Substitutions in a minibinder against bacterial ribosomal protein bL9

Target, large ribosomal subunit protein bL9: MEVILKETIDTLGLEGDIVNVKPGYARNYLIPQKKAVPVNKASLARLKKEQQAIAARREAEQKNAEQLAAKLEKTTITLYRKVGDEDRLFGSVGSKDIARELETCGIVIDRRSILLAEPIKSIGETVVTVKVGYQVTAPLTVQVVPEGADPDEEQKNDKEKEKETE

Starting design: NDEEYYNMMNFLYRILRQLAYELRNIPPDEDEDARRARRRRLQRYIQATMAYMRRLRRRHEARQRAAQ

Predicted complex (target, then binder):
Amino acid sequence: MEVILKETIDTLGLEGDIVNVKPGYARNYLIPQKKAVPVNKASLARLKKEQQAIAARREAEQKNAEQLAAKLEKTTITLYRKVGDEDRLFGSVGSKDIARELETCGIVIDRRSILLAEPIKSIGETVVTVKVGYQVTAPLTVQVVPEGADPDEEQKNDKEKEKETE
Amino acid sequence: NDEEYYNMMNFLYRILRQLAYELRNIPPDEDEDARRARRRRLQRYIQATMAYMRRLRRRHEARQRAAQ
């Protein structure tokens, strides 16, 4: 069954694309949700009239995705965890944890857009891929570090700490 | 040897904890550019410390495999 997409769908295509889908998927999901319309003479004529508006929306979406990608490339997030033997975490860091930390930085990303094959289980620095738009991805630097100073160490919250690491 | 490795790793771990505490407790400052620069500087030191720890661990593991 051929349908015209009314919005960008990662697995199918861009707004305004004509795609072939299973009839049940179109009738039970895409069309009722107003994500697509059936291809016919009327819908094709409407698509032709709307081409400039569709192209403008696609360009704006692409530009927004590229801006978000550039921001993510410059971003490093740091997560703090309790650490056991051999730098292993008590627990792990998953895409949910990364999405939550990004929100504290003012970046709202669906956790499903964070491509993490396996949870992070040790301290370290990992570059994860984030989907930000149709065929647009960005690298995000994720640091997982131990929680603060050992209770047996007394540390001051001043500029002397900046010097200890130089 | 193993003792030198564990002593160095413990030292680096303490440094990493101090950096983590400092990053989490950056004083409020009305100059947002200064706060962002300090945060980036601390994050770079954390990266360097963890990279050095990773190199030491790889060297240690390679030494242990060679001794089998």
């Amino acid at each position: 069954m051929e349908v015209i997409l009314k919005e960008t769908i990662d697995t199918l295509g861009l707004e305004g694309d004509i795609v072939n889908v299973k009839p049940g998927y179109a009738r039970n999901y895409l069309i009722p949700q107003k994500k697509a319309v059936p291809v016919n003479k009327a819908s094709l004529a409407r698509l032709k009239k709307e081409q400039q508006a569709i192209a403008a929306r696609r360009e704006a979406e692409q530009k927004n995705a590229e801006q978000l990608a550039a921001k993510l490339e410059k971003t490093t997030i740091t997560l703090y965890r309790k650490v056991g033997d051999e730098d292993r975490l008590f627990g792990s860091v998953g895409s949910k944890d990364i999405a939550r930390e990004l929100e504290t930085c003012g970046i709202v990303i669906d956790r499903r857009s964070i491509l993490l094959a396996e949870p992070i289980k040790s301290i370290g620095e990992t570059v994860v891929t984030v989907k930000v738009g149709y065929q647009v991805t960005a690298p995000l630097t994720v640091q997982v570090v131990p929680e603060g100073a050992d209770p047996d160490e007394e540390q001051k919250n001043d500029k002397e700490k900046e010097k200890e690491t130089e | 040897n193993d003792e030198e490795y564990y002593n160095m790793m413990n030292f680096l771990y303490r440094i990493l904890r101090q950096l983590a505490y400092e990053l989490r407790n950056i004083p409020p400052d009305e100059d947002e550019d200064a706060r962002r620069a300090r945060r980036r500087r601390l994050q770079r030191y954390i990266q360097a410390t963890m990279a050095y720890m990773r190199r030491l661990r790889r060297r240690h593991e390679a030494r242990q495999r060679a001794a089998q």

The site is built around target strands that carry Thr76, Thr78, Tyr80, Asp87, Gly124, Glu125 and Gln143 to Pro146, and it continues into the loop from Glu147 to Asp150. The 68-residue binder meets it with two helices. The first lies against the target's Thr78, Tyr80, Pro146 and the loop, while the second reaches Thr76, Thr78, Asp87, Gly124, Glu125, Gln143 and Val145. Below, any residue numbered above 68 belongs to the target, and all others to the binder.

Every structure and every verdict on binding here comes from computation, with nothing measured. Each candidate is one substitution in the incumbent, the best design so far, and is judged against it.

The first candidate has methionine in place of Arg41, and its predicted binding is about the same. Neither side chain at this second-helix position has a lasting contact with the target, which probably explains why the charge can go. Elsewhere the binder's Arg14 comes to rest against the target's Asp158, to no evident benefit. The starting design remains the incumbent.

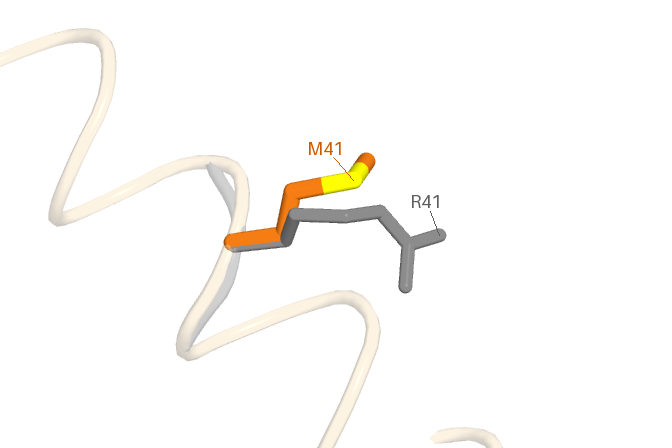
Methionine (orange) replaces Arg41 (gray), with the old binder laid onto the new pose; target residues, blue in the close-ups, are too distant to be drawn here. Each close-up shows one of several predicted models, with close polar atoms joined by dashes; the discussion ignores those that don't recur across predictions.

With tyrosine in place of Arg17, in the first helix, the computed effect is neutral. The arginine lies against the target's Pro146 and Ala149, and the ring keeps Pro146 while trading Ala149 for Gly148. The binder's Ala20 also reaches Val145, and Arg24 forms a salt bridge with Glu147. These added contacts bring no clear gain, and Arg17 stays.

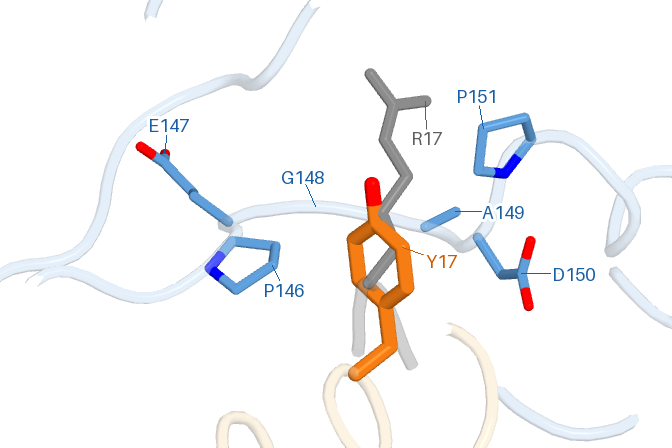
Tyrosine in place of Arg17, beside target residues Pro146 to Pro151.

Glutamine in place of Leu23 is predicted to bind far more weakly. In the incumbent, this first-helix leucine packs against the target's Thr78. The candidate cannot be placed on the target with confidence, so there are no new contacts to interpret. A polar amide is plausibly a poor cover for the threonine's methyl group, and the leucine is retained.

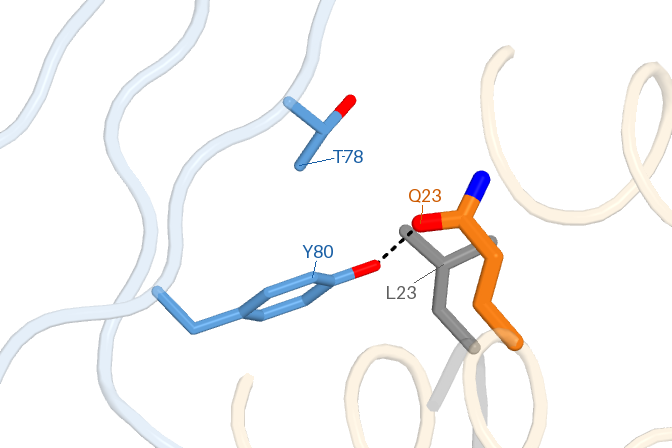
Glutamine in place of Leu23, with the target's Thr78 and Tyr80.

Lysine in place of Arg57 leaves predicted binding essentially unchanged. The arginine, late in the second helix, makes a salt bridge with the target's Asp87, whereas the shorter lysine finds no stable partner. The binder's Gln43 also stops packing against Gln143. The salt bridge seems to add little, as is common for exposed ion pairs, but the incumbent stands.

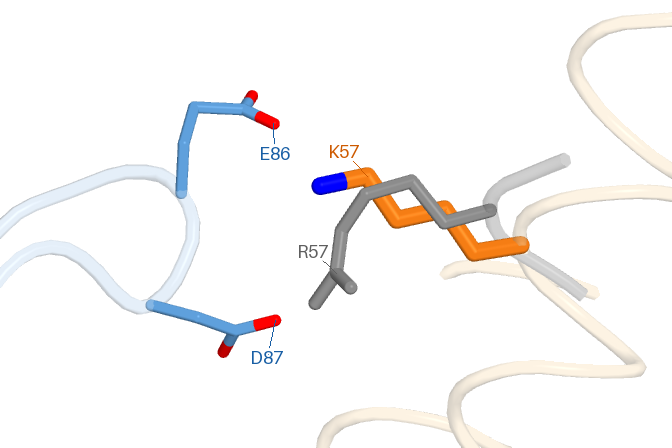
Lysine in place of Arg57, near the target's Glu86 and Asp87.

Next comes phenylalanine in place of Met50, and the predicted effect is positive. From the second helix, the methionine lies across the target's Gly124, Glu125, Gln143 and Val145. The ring gives up Gln143, keeps the others and adds Ile123. The binder's Ile46 now meets Val145 too, although Tyr13 leaves Pro146 and Gln43 loses its packing on Gln143. Glycine has no side chain, so a flat, rigid ring may fit well over Gly124 while reaching the nonpolar residues around it. This candidate becomes the incumbent.

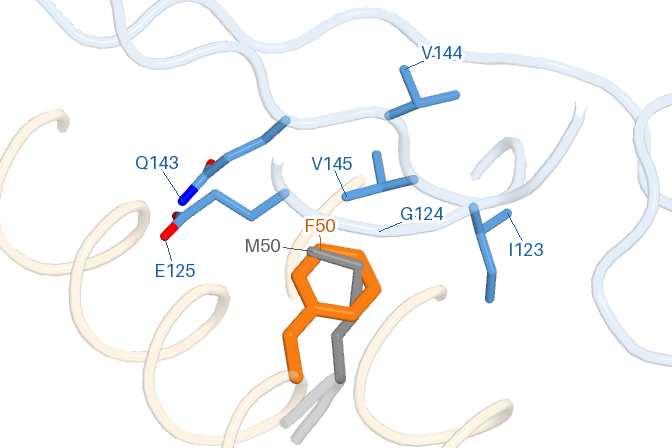
Phenylalanine in place of Met50, with the target's Ile123 to Glu125 and Gln143 to Val145.

Valine in place of Arg17 is computed to be neither favorable nor unfavorable. Both residues touch the target's Pro146, and valine also reaches Glu154. The binder's Tyr13 returns to Pro146, giving up the packing and hydrogen bonds it has with Asp87 in the incumbent. Since arginine, tyrosine and valine perform alike, position 17 appears to need neither a charge nor a particular shape. The substitution is not adopted.

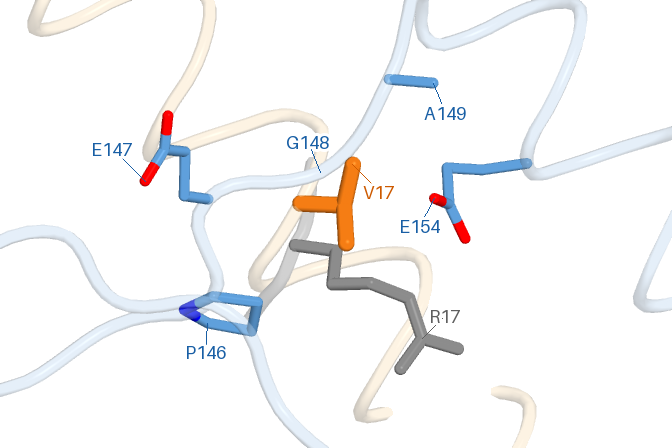
Valine in place of Arg17, beside the target's Pro146 to Ala149 and Glu154.

The candidate with methionine in place of Ile46 is predicted to bind much worse. The second-helix isoleucine rests on both Gln143 and Val145 of the target, but methionine holds only Val145. A new hydrogen bond from the binder's Arg17 to the Glu147 backbone does not compensate. Both side chains are nonpolar, so shape is the likely issue: the branched isoleucine may fill space that a flexible, unbranched chain leaves open. Ile46 stays.

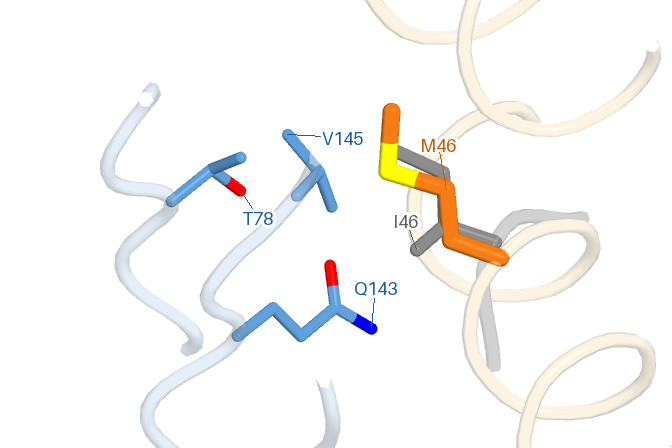
Methionine in place of Ile46, with the target's Thr78, Gln143 and Val145.

For valine in place of Ala20, the predicted effect is strongly negative. The alanine sits in the first helix against the target's Tyr80, and with valine no reliable bound arrangement emerges. The extra methyl groups may not fit where the helix comes this close, and valine is also a poorer helix former. The incumbent keeps its alanine.

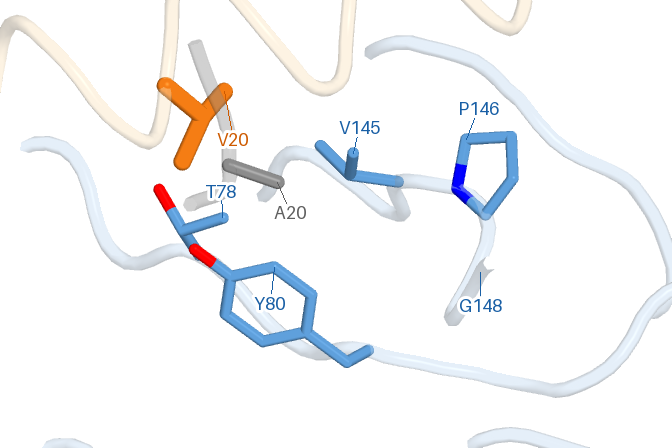
Valine in place of Ala20, among the target's Thr78, Tyr80, Val145, Pro146 and Gly148.

Lysine in place of Leu16 is computed to be unfavorable. This first-helix leucine packs against the target's Pro146, whose ring offers a nonpolar surface. The binder now settles in a different pose, in which lysine has no persistent contact with the target. The candidate is set aside.

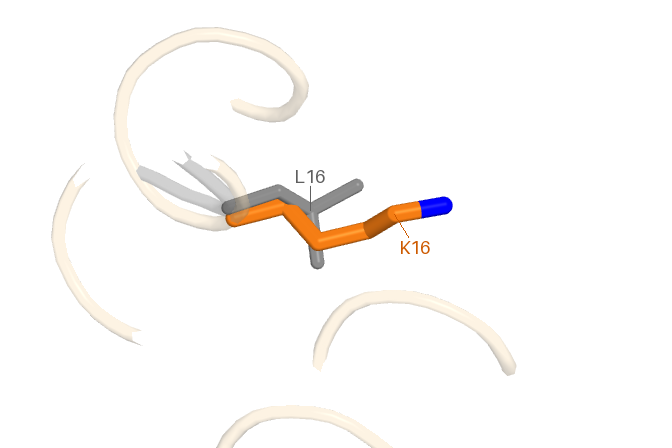
Lysine in place of Leu16, with the old binder laid onto the new pose and no target residue near enough to draw.

Glutamate in place of Leu16 is predicted to bind more weakly. Again the Pro146 contact disappears, the new side chain finds no regular partner, and the binder sits differently. Opposite charges give the same result, which points to the loss of nonpolar packing as the cause, more than to the sign of the charge. Leu16 is kept.

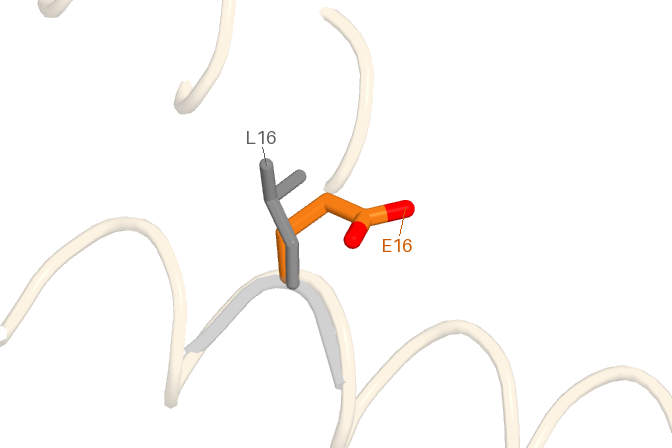
Glutamate in place of Leu16, with the old binder laid onto the new pose and the target too distant to draw.

With leucine in place of Gln43, the design is predicted to bind far worse. The second-helix glutamine packs against the target's Thr76 and hydrogen bonds to that residue's backbone and to Thr78, while its own backbone bonds to Gln143. The leucine candidate yields no trustworthy pose. Leucine can neither donate nor accept a hydrogen bond through its side chain, which is a likely reason. The incumbent is unchanged.

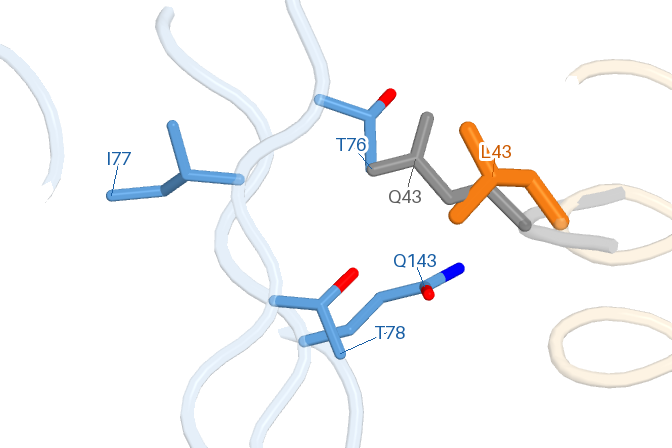
Leucine in place of Gln43, with the target's Thr76, Ile77, Thr78 and Gln143.

Glutamate in place of Arg36 makes no appreciable difference to predicted binding. Neither residue, early in the second helix, engages the target consistently, so the position seems free to take either charge. The binder's Arg40 picks up a hydrogen bond to the Lys74 backbone without improving the result, and Arg36 remains.

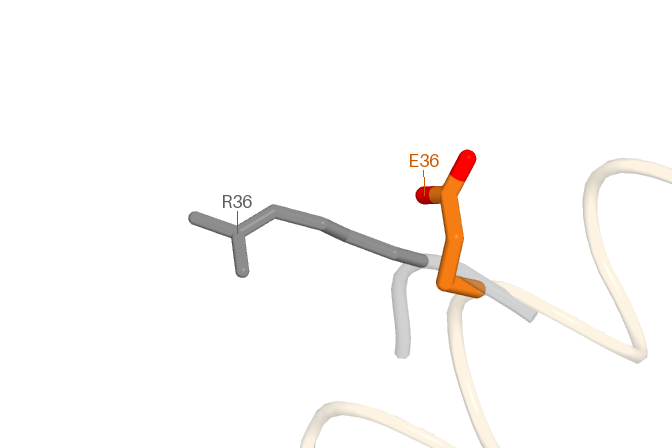
Glutamate in place of Arg36, with no target residue close enough to be shown.

Threonine in place of Gln43 is computed to be highly unfavorable. The bond from the binder's backbone to Gln143 survives, but all contact with Thr76 and Thr78 goes, and Tyr13 loses its hydrogen bond to the Asp87 backbone. Threonine is polar, yet probably too short to reach glutamine's partners. The glutamine stays.

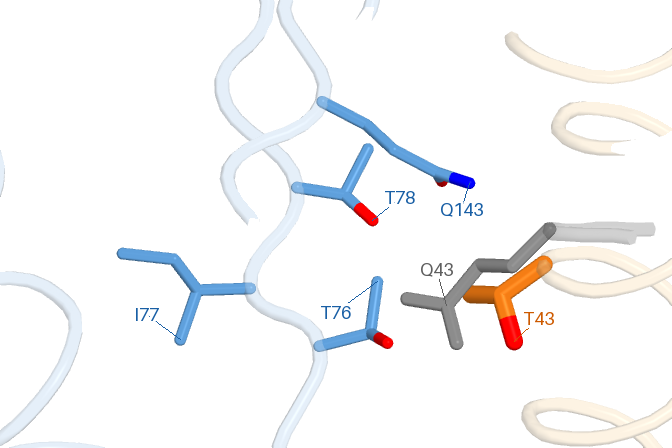
Threonine in place of Gln43, near the target's Thr76 to Thr78 and Gln143.

Tyrosine in place of Phe50 has a large negative predicted effect. The ring still lies on the target's Ile123 and Gly124, and there are new hydrogen bonds to the backbone of Gly124 and Val144. However, packing on Glu125 and Val145 is lost, as is the bond from the binder's Tyr13 to the Asp87 backbone. Accommodating the hydroxyl may pull the ring out of its seat, at a cost the new bonds do not repay. Phe50 is retained.

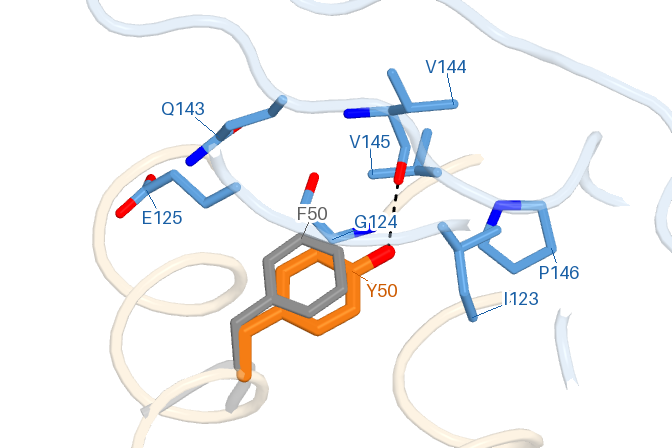
Tyrosine in place of Phe50, with the target's Ile123 to Glu125 and Gln143 to Pro146.

Arginine in place of Tyr21 is predicted to bind about as well as the incumbent. The first-helix tyrosine leans on the target's Asp150 and Pro151, whereas arginine only grazes Gly148 and Ala149. Packing at this end of the loop appears to matter little. The substitution is not carried forward.

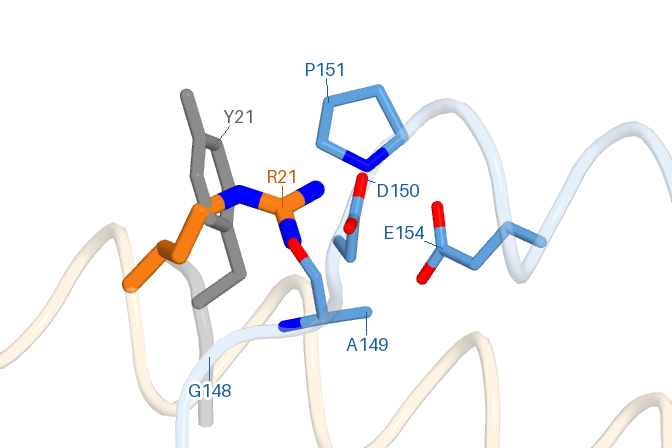
Arginine in place of Tyr21, beside the target's Gly148 to Pro151 and Glu154.

The candidate with arginine in place of Tyr13 is predicted to bind more tightly. In the incumbent, this first-helix tyrosine packs against the target's Asp87 and Ile123 and hydrogen bonds to both the side chain and backbone of Asp87. Arginine gives up Ile123 and those bonds, but still lies against Asp87 and forms a salt bridge with it. A charged partner presumably suits the carboxylate better than a neutral hydroxyl does. The contacts do not show why this bridge should count when the one from Arg57 seemed dispensable. The candidate becomes the incumbent, now carrying Arg13 and Phe50.

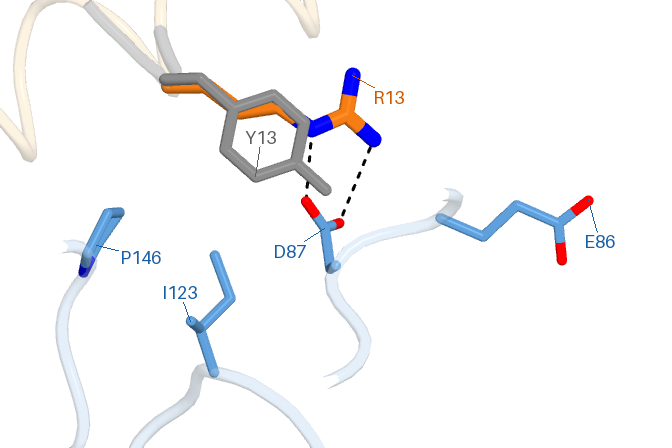
Arginine in place of Tyr13, with the target's Glu86, Asp87, Ile123 and Pro146.

Lysine in place of Leu23 is predicted to bind much more weakly. Leucine's packing against the target's Thr78 gives way to a hydrogen bond from the lysine, and the binder's Gln43 loses its own bond to that threonine. Lysine may be competing with Gln43 for the hydroxyl. Taken with the earlier glutamine result, this suggests that position 23 should supply nonpolar cover, and Leu23 stays.

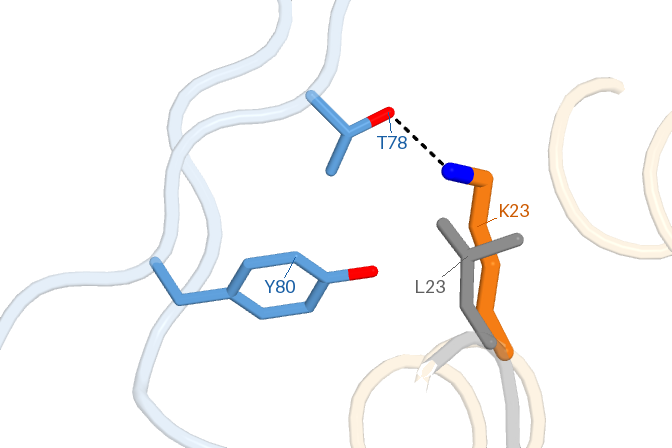
Lysine in place of Leu23, with the target's Thr78 and Tyr80.

For asparagine in place of Phe50, the predicted effect is negative. The packing on the target's Ile123, Gly124, Glu125 and Val145 is gone, asparagine holds no lasting contact, and the binder adopts another pose. A small polar side chain is probably unable to cover this patch. The incumbent stands.

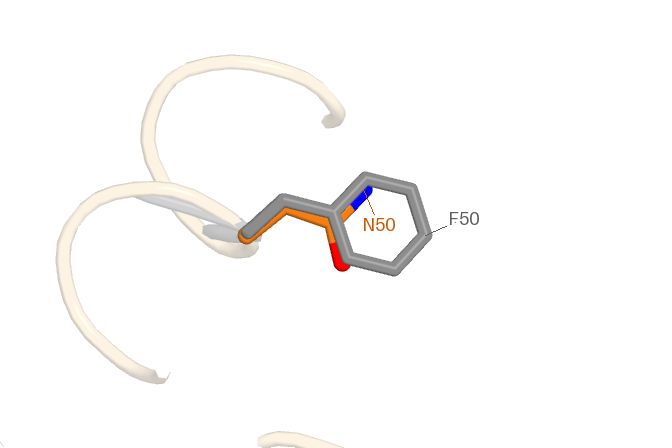
Asparagine in place of Phe50, with the old binder laid onto the new pose and no target residue within drawing distance.

Methionine in place of Gln43 is computed to be very unfavorable. It preserves the packing on the target's Thr76 and the backbone bond to Gln143, but not the hydrogen bonds to Thr76 and Thr78. The binder's Tyr21 also comes away from Gly148. Methionine has the length without the amide, and threonine has polarity without the length, so these results and the leucine one together suggest that the position needs both. Gln43 is kept.

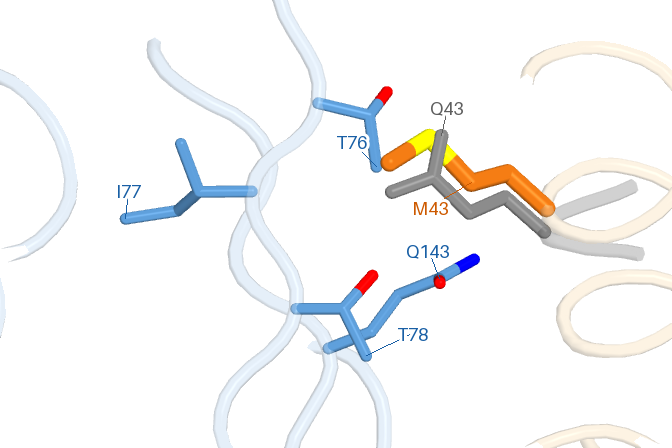
Methionine in place of Gln43, with the target's Thr76 to Thr78 and Gln143.

The best design overall has arginine in place of Tyr13 and phenylalanine in place of Met50. It is predicted to bind better than the starting design, and its interface is modelled with confidence.

Final design: NDEEYYNMMNFLRRILRQLAYELRNIPPDEDEDARRARRRRLQRYIQATFAYMRRLRRRHEARQRAAQ

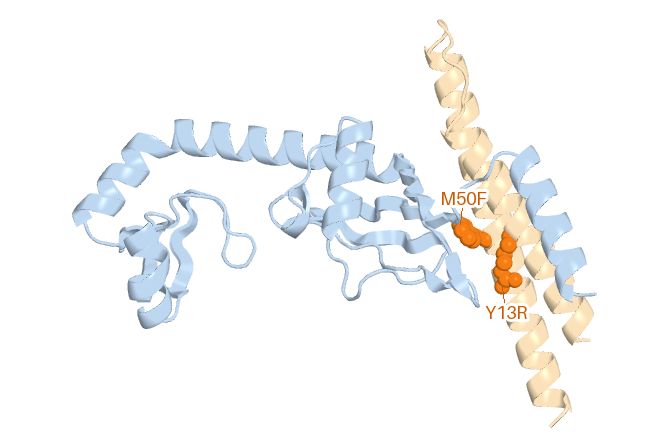
The final complex, with the target in pale blue, the binder in pale orange and the side chains that differ from the start as orange spheres.

Against this target, the predictions favor close nonpolar packing alongside well-placed polar groups. On the binder's second helix, they favor a glutamine at 43 to hydrogen bond with Thr76 and Thr78, a branched isoleucine at 46 over Gln143 and Val145, and a phenylalanine at 50 across Ile123, Gly124, Glu125 and Val145. On the first helix, they favor an arginine at 13 facing Asp87, leucines at 16 and 23 against Pro146 and Thr78, and a small alanine at 20 against Tyr80. Positions 17, 21, 36, 41 and 57 tolerate the substitutions tried.

The predictions argue against charge at 16, polar or charged groups at 23, branching bulk at 20, a shorter or nonpolar side chain at 43, methionine at 46, and a ring hydroxyl or small amide at 50. Here, a new hydrogen bond that comes at the expense of existing packing is predicted to be a poor trade.